The starting design is a 125-residue nanobody that sits against a HIRAN domain-containing protein from Paenibacillaceae, using mainly CDR2, CDR3 and a short stretch of framework.

Target sequence: MGSSGIGSFGDLKTPSNNELCLRTMKEVLLEEVSLSQYFGNHTDVPPKNHPVEVSSSTINGRIVVISSNNLEIIGYMPSRFSYLLGCMKKGHNYVGNVIFSTNVPIPKVMVNLDAN

Starting nanobody: DVQLVESGGGLVQPGGSLRLSCAASGFTFSTANMGWFRQAPGKEREFIGAISSSGDNTYYAVSEKGRFTISRDNSKNTLYLQMNSLRPEDTAVYYCAAGVRKTGSVHLARYYDYWGQGTLVTVSS

Structure prediction before any mutation:
């Protein structure tokens, strides 16, 4: 934070907490997919359209995305999404699907997620 | 006929523990992802957690603070919920649910194809 001050109504830099919790998250590239439970079990990534959700449980403070089919961890949300933990504590849930995935040159999974 | 029958509910003092069971019949238990929900009087039904068909993966609601543990025994067609450090706000009817089609998200009620009748847990001094 570049400013220590409290924003007024005119603080146009920051959406309200409720607005952030309702944002659609598009084209999110998951982290550590090659080390995930899913990749370890399948030696492959989930295909396009595979259903996913944000887990309400963290691993070492990190937010994970799981397969809704078998509850396996697919990867981690990037740190810029750490605010989602507070949103989920307020009752927000995040669901979506794989929009792109590949094994080459390294495993990658990209997802879209919507507030539920 | 598919049946899910919860048991183990009752009256317990704050700080106490209960273990709920859910006996399943009429479908292939070992292929279903299973969930626990609860509903307090006058409140909406609340997701507690889910467990994969193999039992290898569990997924708990954000509000769960590590007091509850979900397990299953596929050889006995039984799902369990261990509840520790119980508080008055845990007073609710507790439901088990089975997701066979596995469509959608495990925290949503529509994921689950079959539901039990519920067992009442009352936490009061």
């Amino acid at each position: 934070m570049g400013s220590s001050g409290i924003g007024s109504f005119g603080d146009l830099k920051t959406p309200s907490n409720n607005e952030l919790c309702l944002r659609t998250m598009k084209e999110v590239l998951l982290e550590e997919v090659s080390l995930s439970q899913y990749f370890g079990n399948h030696t492959d990534v989930p295909p396009k359209n595979h259903p996913v959700e944000v887990s309400s449980s963290t691993i070492n403070g990190r937010i994970v995305v799981i397969s809704s089919n078998n509850l396996e961890i697919i990867g981690y949300m990037p740190s810029r999404f750490s605010y989602l933990l507070g949103c989920m504590k307020k009752g927000h849930n995040y669901v979506g699907n794989v929009i792109f995935s590949t094994n080459v040159p390294i495993p990658k999974v990209m997802v879209n997620l919507d507030a539920n | 006929d598919v049946q899910l029958v919860e048991s183990g509910g009752g009256l317990v003092q704050p700080g106490g523990s209960l273990r709920l069971s859910c006996a399943a019949s009429g479908f292939t238990f070992s292929t279903a992802n299973m969930g626990w929900f609860r509903q307090a009087p006058g409140k909406e039904r609340e997701f507690i957690g889910a467990i994969s068909s193999s039992g290898d993966n569990t997924y708990y609601a954000v509000s769960e603070k590590g007091r509850f543990t979900i397990s299953r025994d596929n050889s006995k067609n039984t799902l369990y919920l261990q509840m520790n450090s119980l508080r008055p706000e845990d007073t609710a009817v507790y439901y088990c649910a089975a997701g066979v089609r596995k469509t959608g998200s495990v925290h949503l009620a529509r994921y689950y194809d079959y539901w039990g009748q519920g067992t009442l847990v009352t936490v009061s001094s």

Numbering is sequential along each chain and follows no antibody scheme. In CDR3, S105, H107 and the backbone of V106 hydrogen-bond to E53 on a target strand, while L108 rests on target N116. In CDR2, S52 and N57 lean on L71 in a target loop, and Y59 lies across the target's E53, S55, S56 and I66. CDR1's N33 bonds to the backbone of target N69, and framework V62 meets the target's helical M88 and K89. All structures and changes in binding here are predictions, not measurements. Each mutant is built on, and compared with, the best design so far, the baseline.

For G99->K in CDR3, the model predicts greatly improved binding. The glycine has no steady contact, and the lysine only grazes target S68, which hardly explains the gain. The effect may be indirect: binder N33 and Y59 settle against target L71, and Y59 lets go of target E53 and V54. The swap is carried forward.

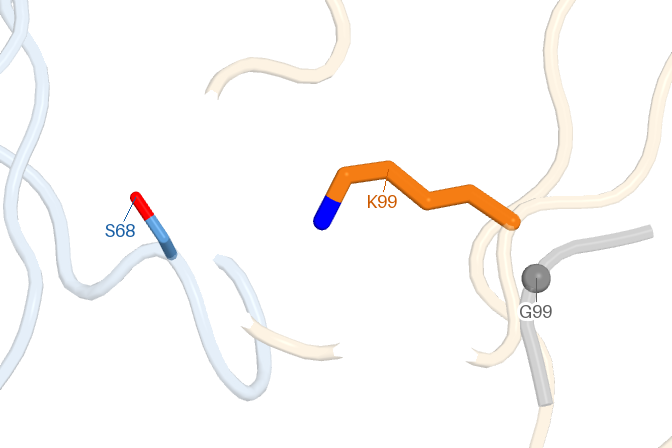
G99->K beside target S68, with the old side chain in gray, the new one in orange and target residues in blue. Throughout, dashed lines are the polar contacts of just the one model drawn; a bond that most other predictions lack is treated as absent in the text.

The T58->L mutant, in CDR2, is predicted to bind much like the baseline. Neither side chain engages the target steadily, so the extra hydrophobic surface presumably has nothing to bury against. T58 stays.

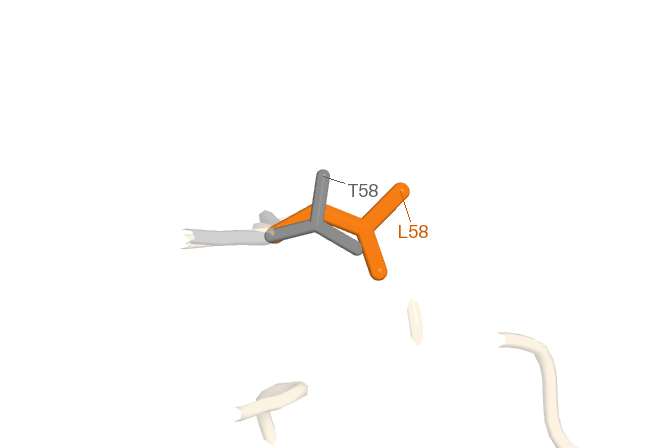
T58->L, with no target residue near enough to be drawn.

Following G104->D in CDR3, the target is expected to be bound far less well. The glycine's backbone hydrogen-bonds to target S68, whereas the mutant cannot be placed with confidence. A charged side chain may be hard to accommodate so close to the target, though there is no reliable structure to check that against.

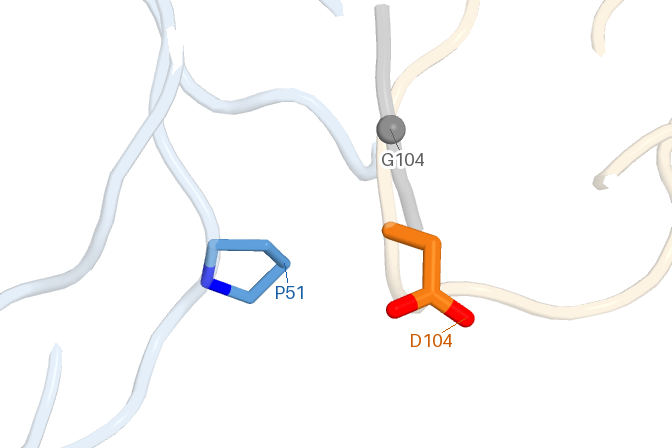
G104->D, shown with target P51.

Carrying S105->F and V106->I in CDR3, the nanobody is predicted to attach about as firmly as before. F105 gives up serine's hydrogen bond to target E53 and spreads onto the target's P51, V95 and G96. I106 keeps the backbone bond to E53 and the contact with target L71. New packing may offset the lost bond, and neither swap is kept.

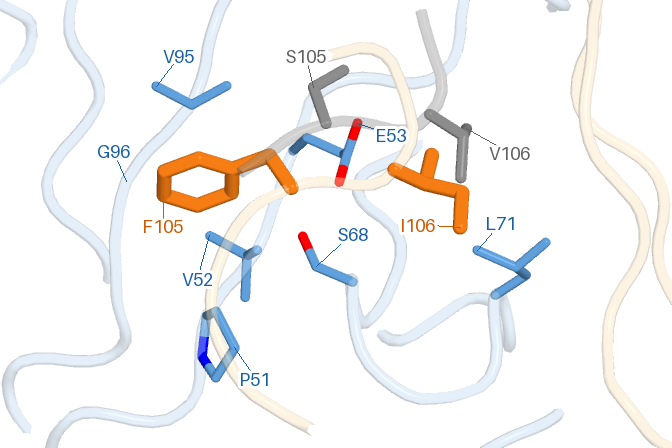
S105->F and V106->I among target residues including P51, E53, L71 and V95.

With K102->P and H107->N, both in CDR3, the model reports improved binding. Proline loses lysine's bond to the backbone of target N69 but nestles against the target's P51, S68 and N69, and may stiffen the binder's loop. N107 leaves target E53 and S56 to bond with target N93, while binder Y111 picks up target N116. The credit cannot be divided, and both swaps enter the baseline.

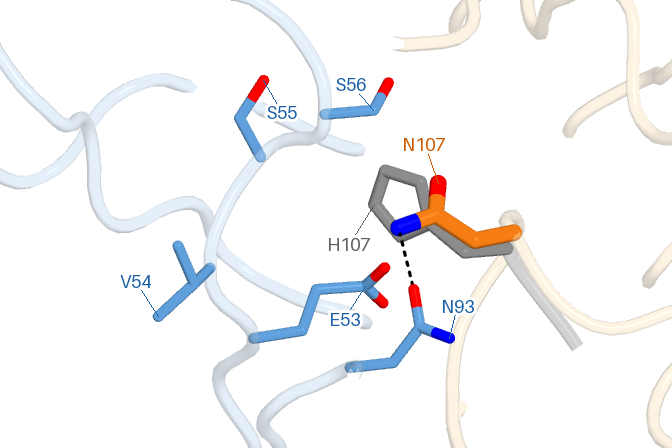
H107->N with target E53, V54, S55, S56 and N93.

The mutant combining Y59->Q in CDR2 with N107->H in CDR3 is a stronger predicted binder than the baseline. Glutamine gives up tyrosine's contacts with target L71, stays against target S55 and I66, and adds hydrogen bonds to S55 and S56. A flexible amide plausibly suits this serine-rich target loop. The restored histidine trades target N93 for E53 and S56. Both swaps are adopted, though their separate shares are unknown.

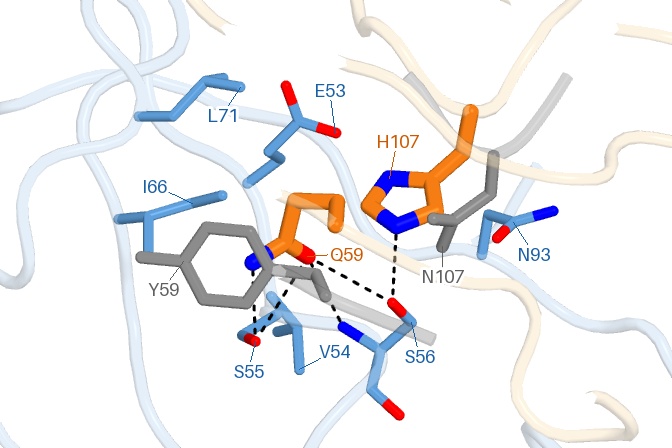
Y59->Q and N107->H with target residues including E53, S55, S56, I66 and N93.

After S105->D and L108->N in CDR3, the model has the target bound far worse. Aspartate puts a negative charge beside target E53, where serine offers a hydrogen bond, and asparagine loses leucine's packing against target N93 and N116. The nanobody shifts on the target. Repulsion and lost packing could both contribute, and the baseline stands.

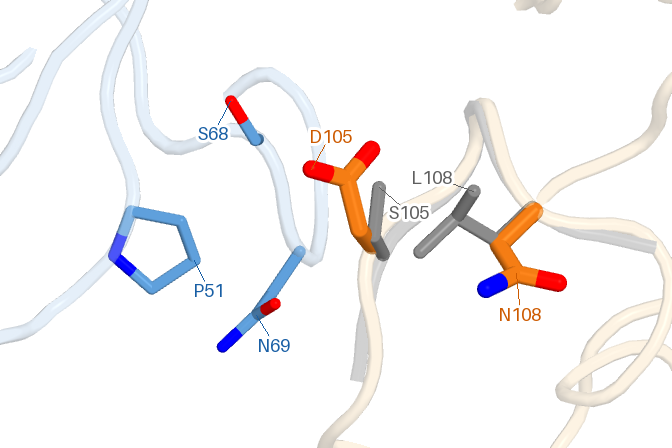
S105->D and L108->N near target P51, S68 and N69, with the old binder laid onto the new pose.

With N33->T in CDR1 and N57->M in CDR2, the binder is expected to hold less firmly. In the baseline, N33 bonds to the target backbone at S68 and N69, and N57 bonds to target Q37 and the N70 backbone. Their replacements offer only packing, T33 on target N70 and M57 on target I73, in an altered pose. This region seems to prefer amide partners, and both asparagines stay.

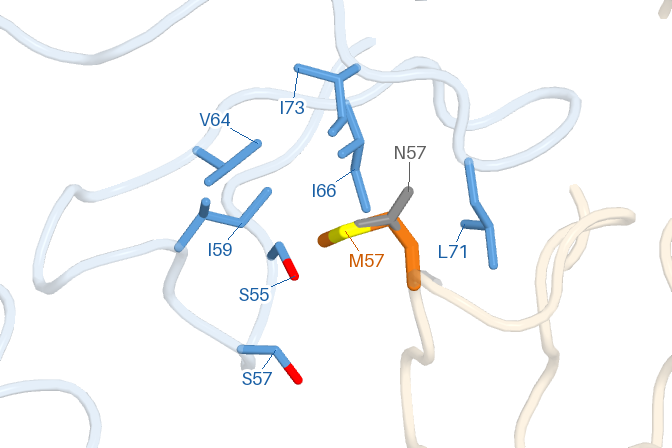
N57->M near target I66, L71 and I73, with the old binder superposed on the new pose.

The prediction for N33->Y in CDR1 with L108->Y in CDR3 is severely impaired binding. Y33 rests on target N70 without asparagine's bonds to the loop backbone, and Y108 loses leucine's hold on target N93 and N116. The binder again moves, perhaps because one or both rings are too bulky for the original fit.

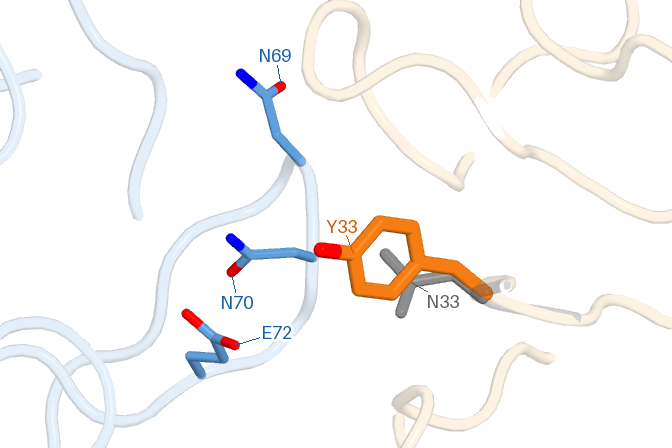
N33->Y with target N69, N70 and E72, the old binder laid onto the new pose.

The mutant pairing N57->H in CDR2 with H107->Y in CDR3 is computed to be a much weaker binder. The swaps replace the side chain that bonds to target Q37 and N70 and the one that bridges target E53 and S56. Larger rings may fail to reproduce that geometry, but no trustworthy pose emerges, so the cause remains open.

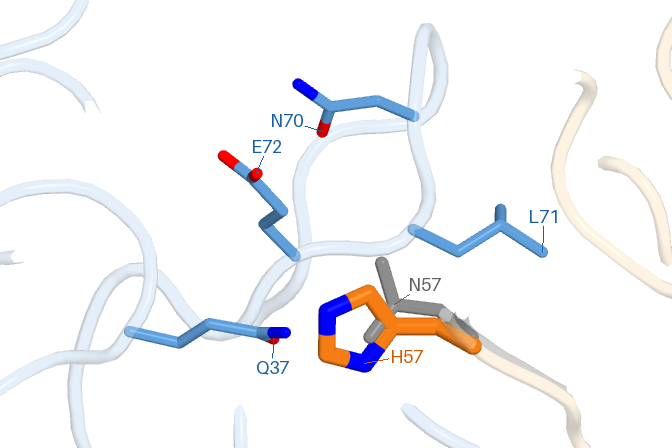
N57->H with target Q37, N70, L71 and E72, the mutant laid onto the earlier design's pose.

Following G104->F in CDR3, the target is predicted to be bound far more poorly. The backbone bond to target S68 disappears, and the ring merely brushes target E53 and S68. Binder S105 also comes off target V95, and binder V62 off target M88, as though the added bulk props the surfaces apart.

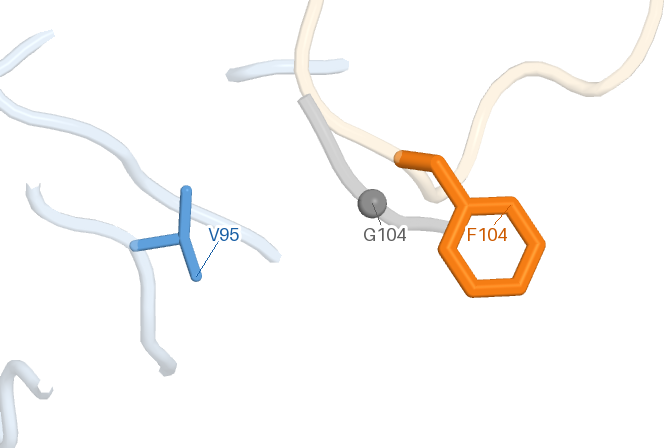
G104->F beside target V95.

Carrying G104->S, the nanobody attaches less firmly in the model. Serine makes only glancing contact with the target's P51, V52, S68, V95 and G96, and glycine's backbone bond to S68 is lost. Even a small side chain appears to cost something here, though less than phenylalanine or aspartate does.

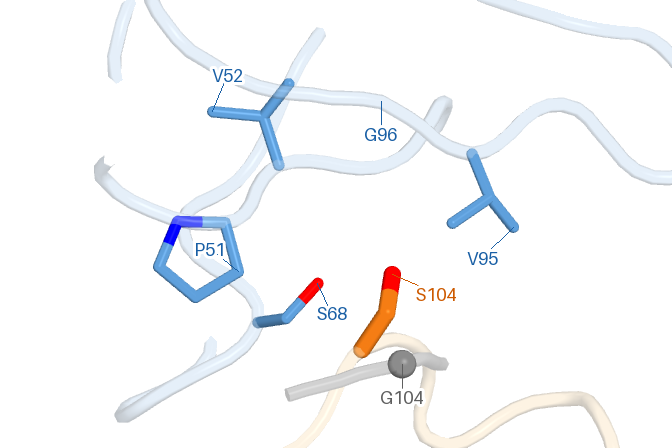
G104->S among target P51, V52, S68, V95 and G96.

For G104->N with L108->V in CDR3, the model gives impaired binding. Valine preserves leucine's packing on target N93 and N116, while N104 skims target E53 and S68 without glycine's backbone bond. That makes position 104 the likelier cause, although the valine is not tested alone.

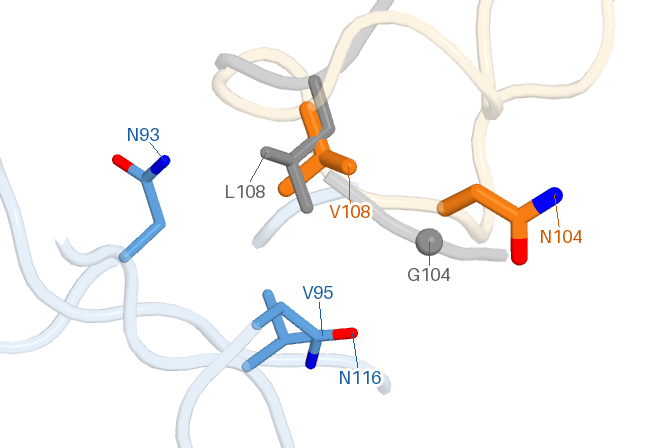
L108->V and G104->N with target N93, V95 and N116.

The CDR3 mutant with S105->Y and V106->T is a weaker predicted binder than the baseline. Tyrosine abandons serine's bond to target E53, lies over the target's P51, V52 and V95, and bonds to its G96 backbone. Threonine keeps valine's contacts and adds a bond to E53. Locally this looks a fair trade, so the cost may lie elsewhere: binder N33 loses its bond to target S68, and binder Q59 part of its hold on target S55 and S56.

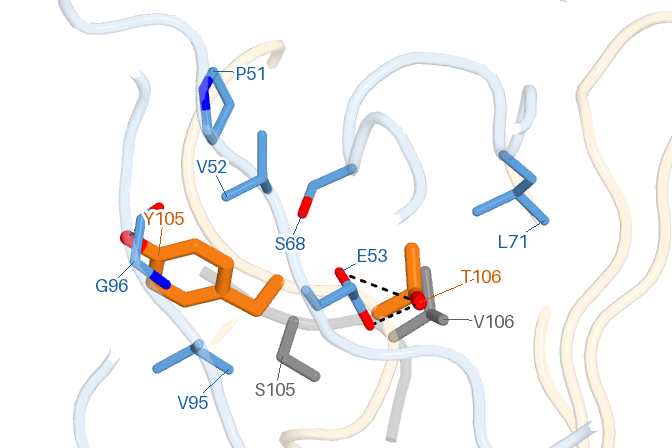
S105->Y and V106->T with target residues including P51, E53, L71, V95 and G96.

After Q59->L in CDR2 and R110->T in CDR3, the target is expected to be held far less well. Leucine still lies against target S55 and I66, but its side chain cannot make glutamine's hydrogen bonds to S55 and S56. The short threonine loses arginine's bond to target N116. Removing polar links at both sites probably accounts for the drop.

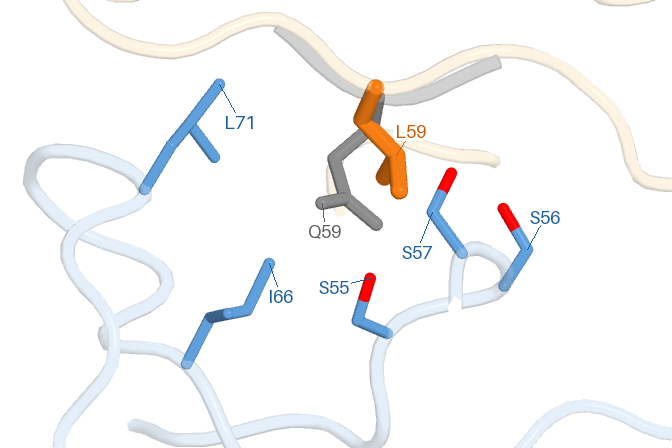
Q59->L with target S55, S56, S57, I66 and L71.

Bearing S105->N and L108->F in CDR3, the binder is predicted to attach much less firmly. Residue 105 leaves target E53 and V95 for S68, phenylalanine finds no steady replacement for leucine's contacts with target N93 and N116, and the pose changes. Being hydrophobic may not be enough at 108, though the paired swap clouds that reading.

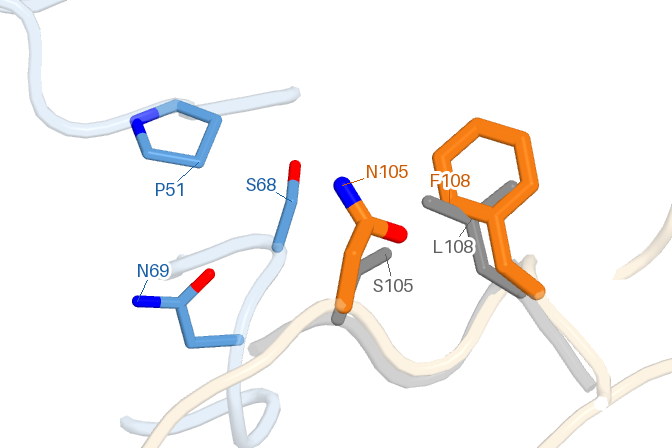
S105->N and L108->F near target P51, S68 and N69, with the old binder overlaid on the new pose.

For G104->A with R110->Y in CDR3, the computed result is impaired binding. Alanine retains the backbone bond to target S68, and binder K99 gains a bond to that residue's backbone, but tyrosine loses arginine's link to target N116. The cost could come from that loss, from the added methyl at 104, or from both.

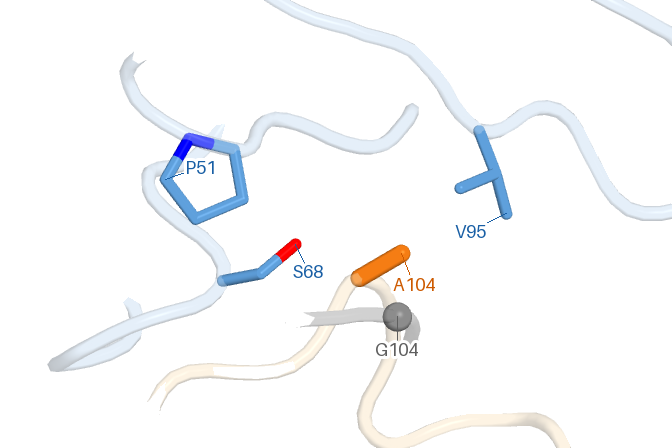
G104->A with target P51, S68 and V95.

The best design in the series is the baseline reached with Y59->Q and N107->H. It differs from the start by Y59->Q, G99->K and K102->P, has a confidently modelled interface, and is predicted to bind far better.

Final nanobody: DVQLVESGGGLVQPGGSLRLSCAASGFTFSTANMGWFRQAPGKEREFIGAISSSGDNTQYAVSEKGRFTISRDNSKNTLYLQMNSLRPEDTAVYYCAAKVRPTGSVHLARYYDYWGQGTLVTVSS

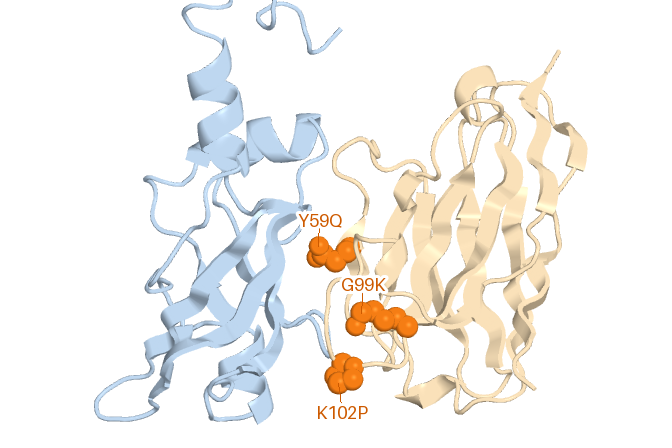
The whole final complex, with the target in pale blue, the binder in pale orange and the side chains that differ from the start as orange spheres.

Against this target, the predictions favor a largely polar binder with modest hydrophobic contacts. In CDR3, that means hydrogen-bond donors around target E53, supplied by S105, H107 and the backbone of V106, and glycine at 104, where the chain approaches target S68. An aliphatic side chain at 108, preferably leucine, covers target N93 and N116, and R110 bonds to the latter. Lysine is favored over glycine at 99 despite little direct contact, and proline at 102 belongs to an improving pair. Outside CDR3, the predictions favor amides: N33 and N57 for the backbone of the target's S68 to N70 loop, and Q59 for target S55 and S56. Binder S52, N57 and V106 gather around target L71, while framework Y60 and V62 hold target S56.

The clearest thing to avoid is a side chain at binder position 104. On the less certain evidence of paired swaps, the predictions also disfavor an acid beside target E53, an aromatic or polar residue at binder position 108, and giving up the hydrogen bonds made by binder positions 33, 57, 59 and 110.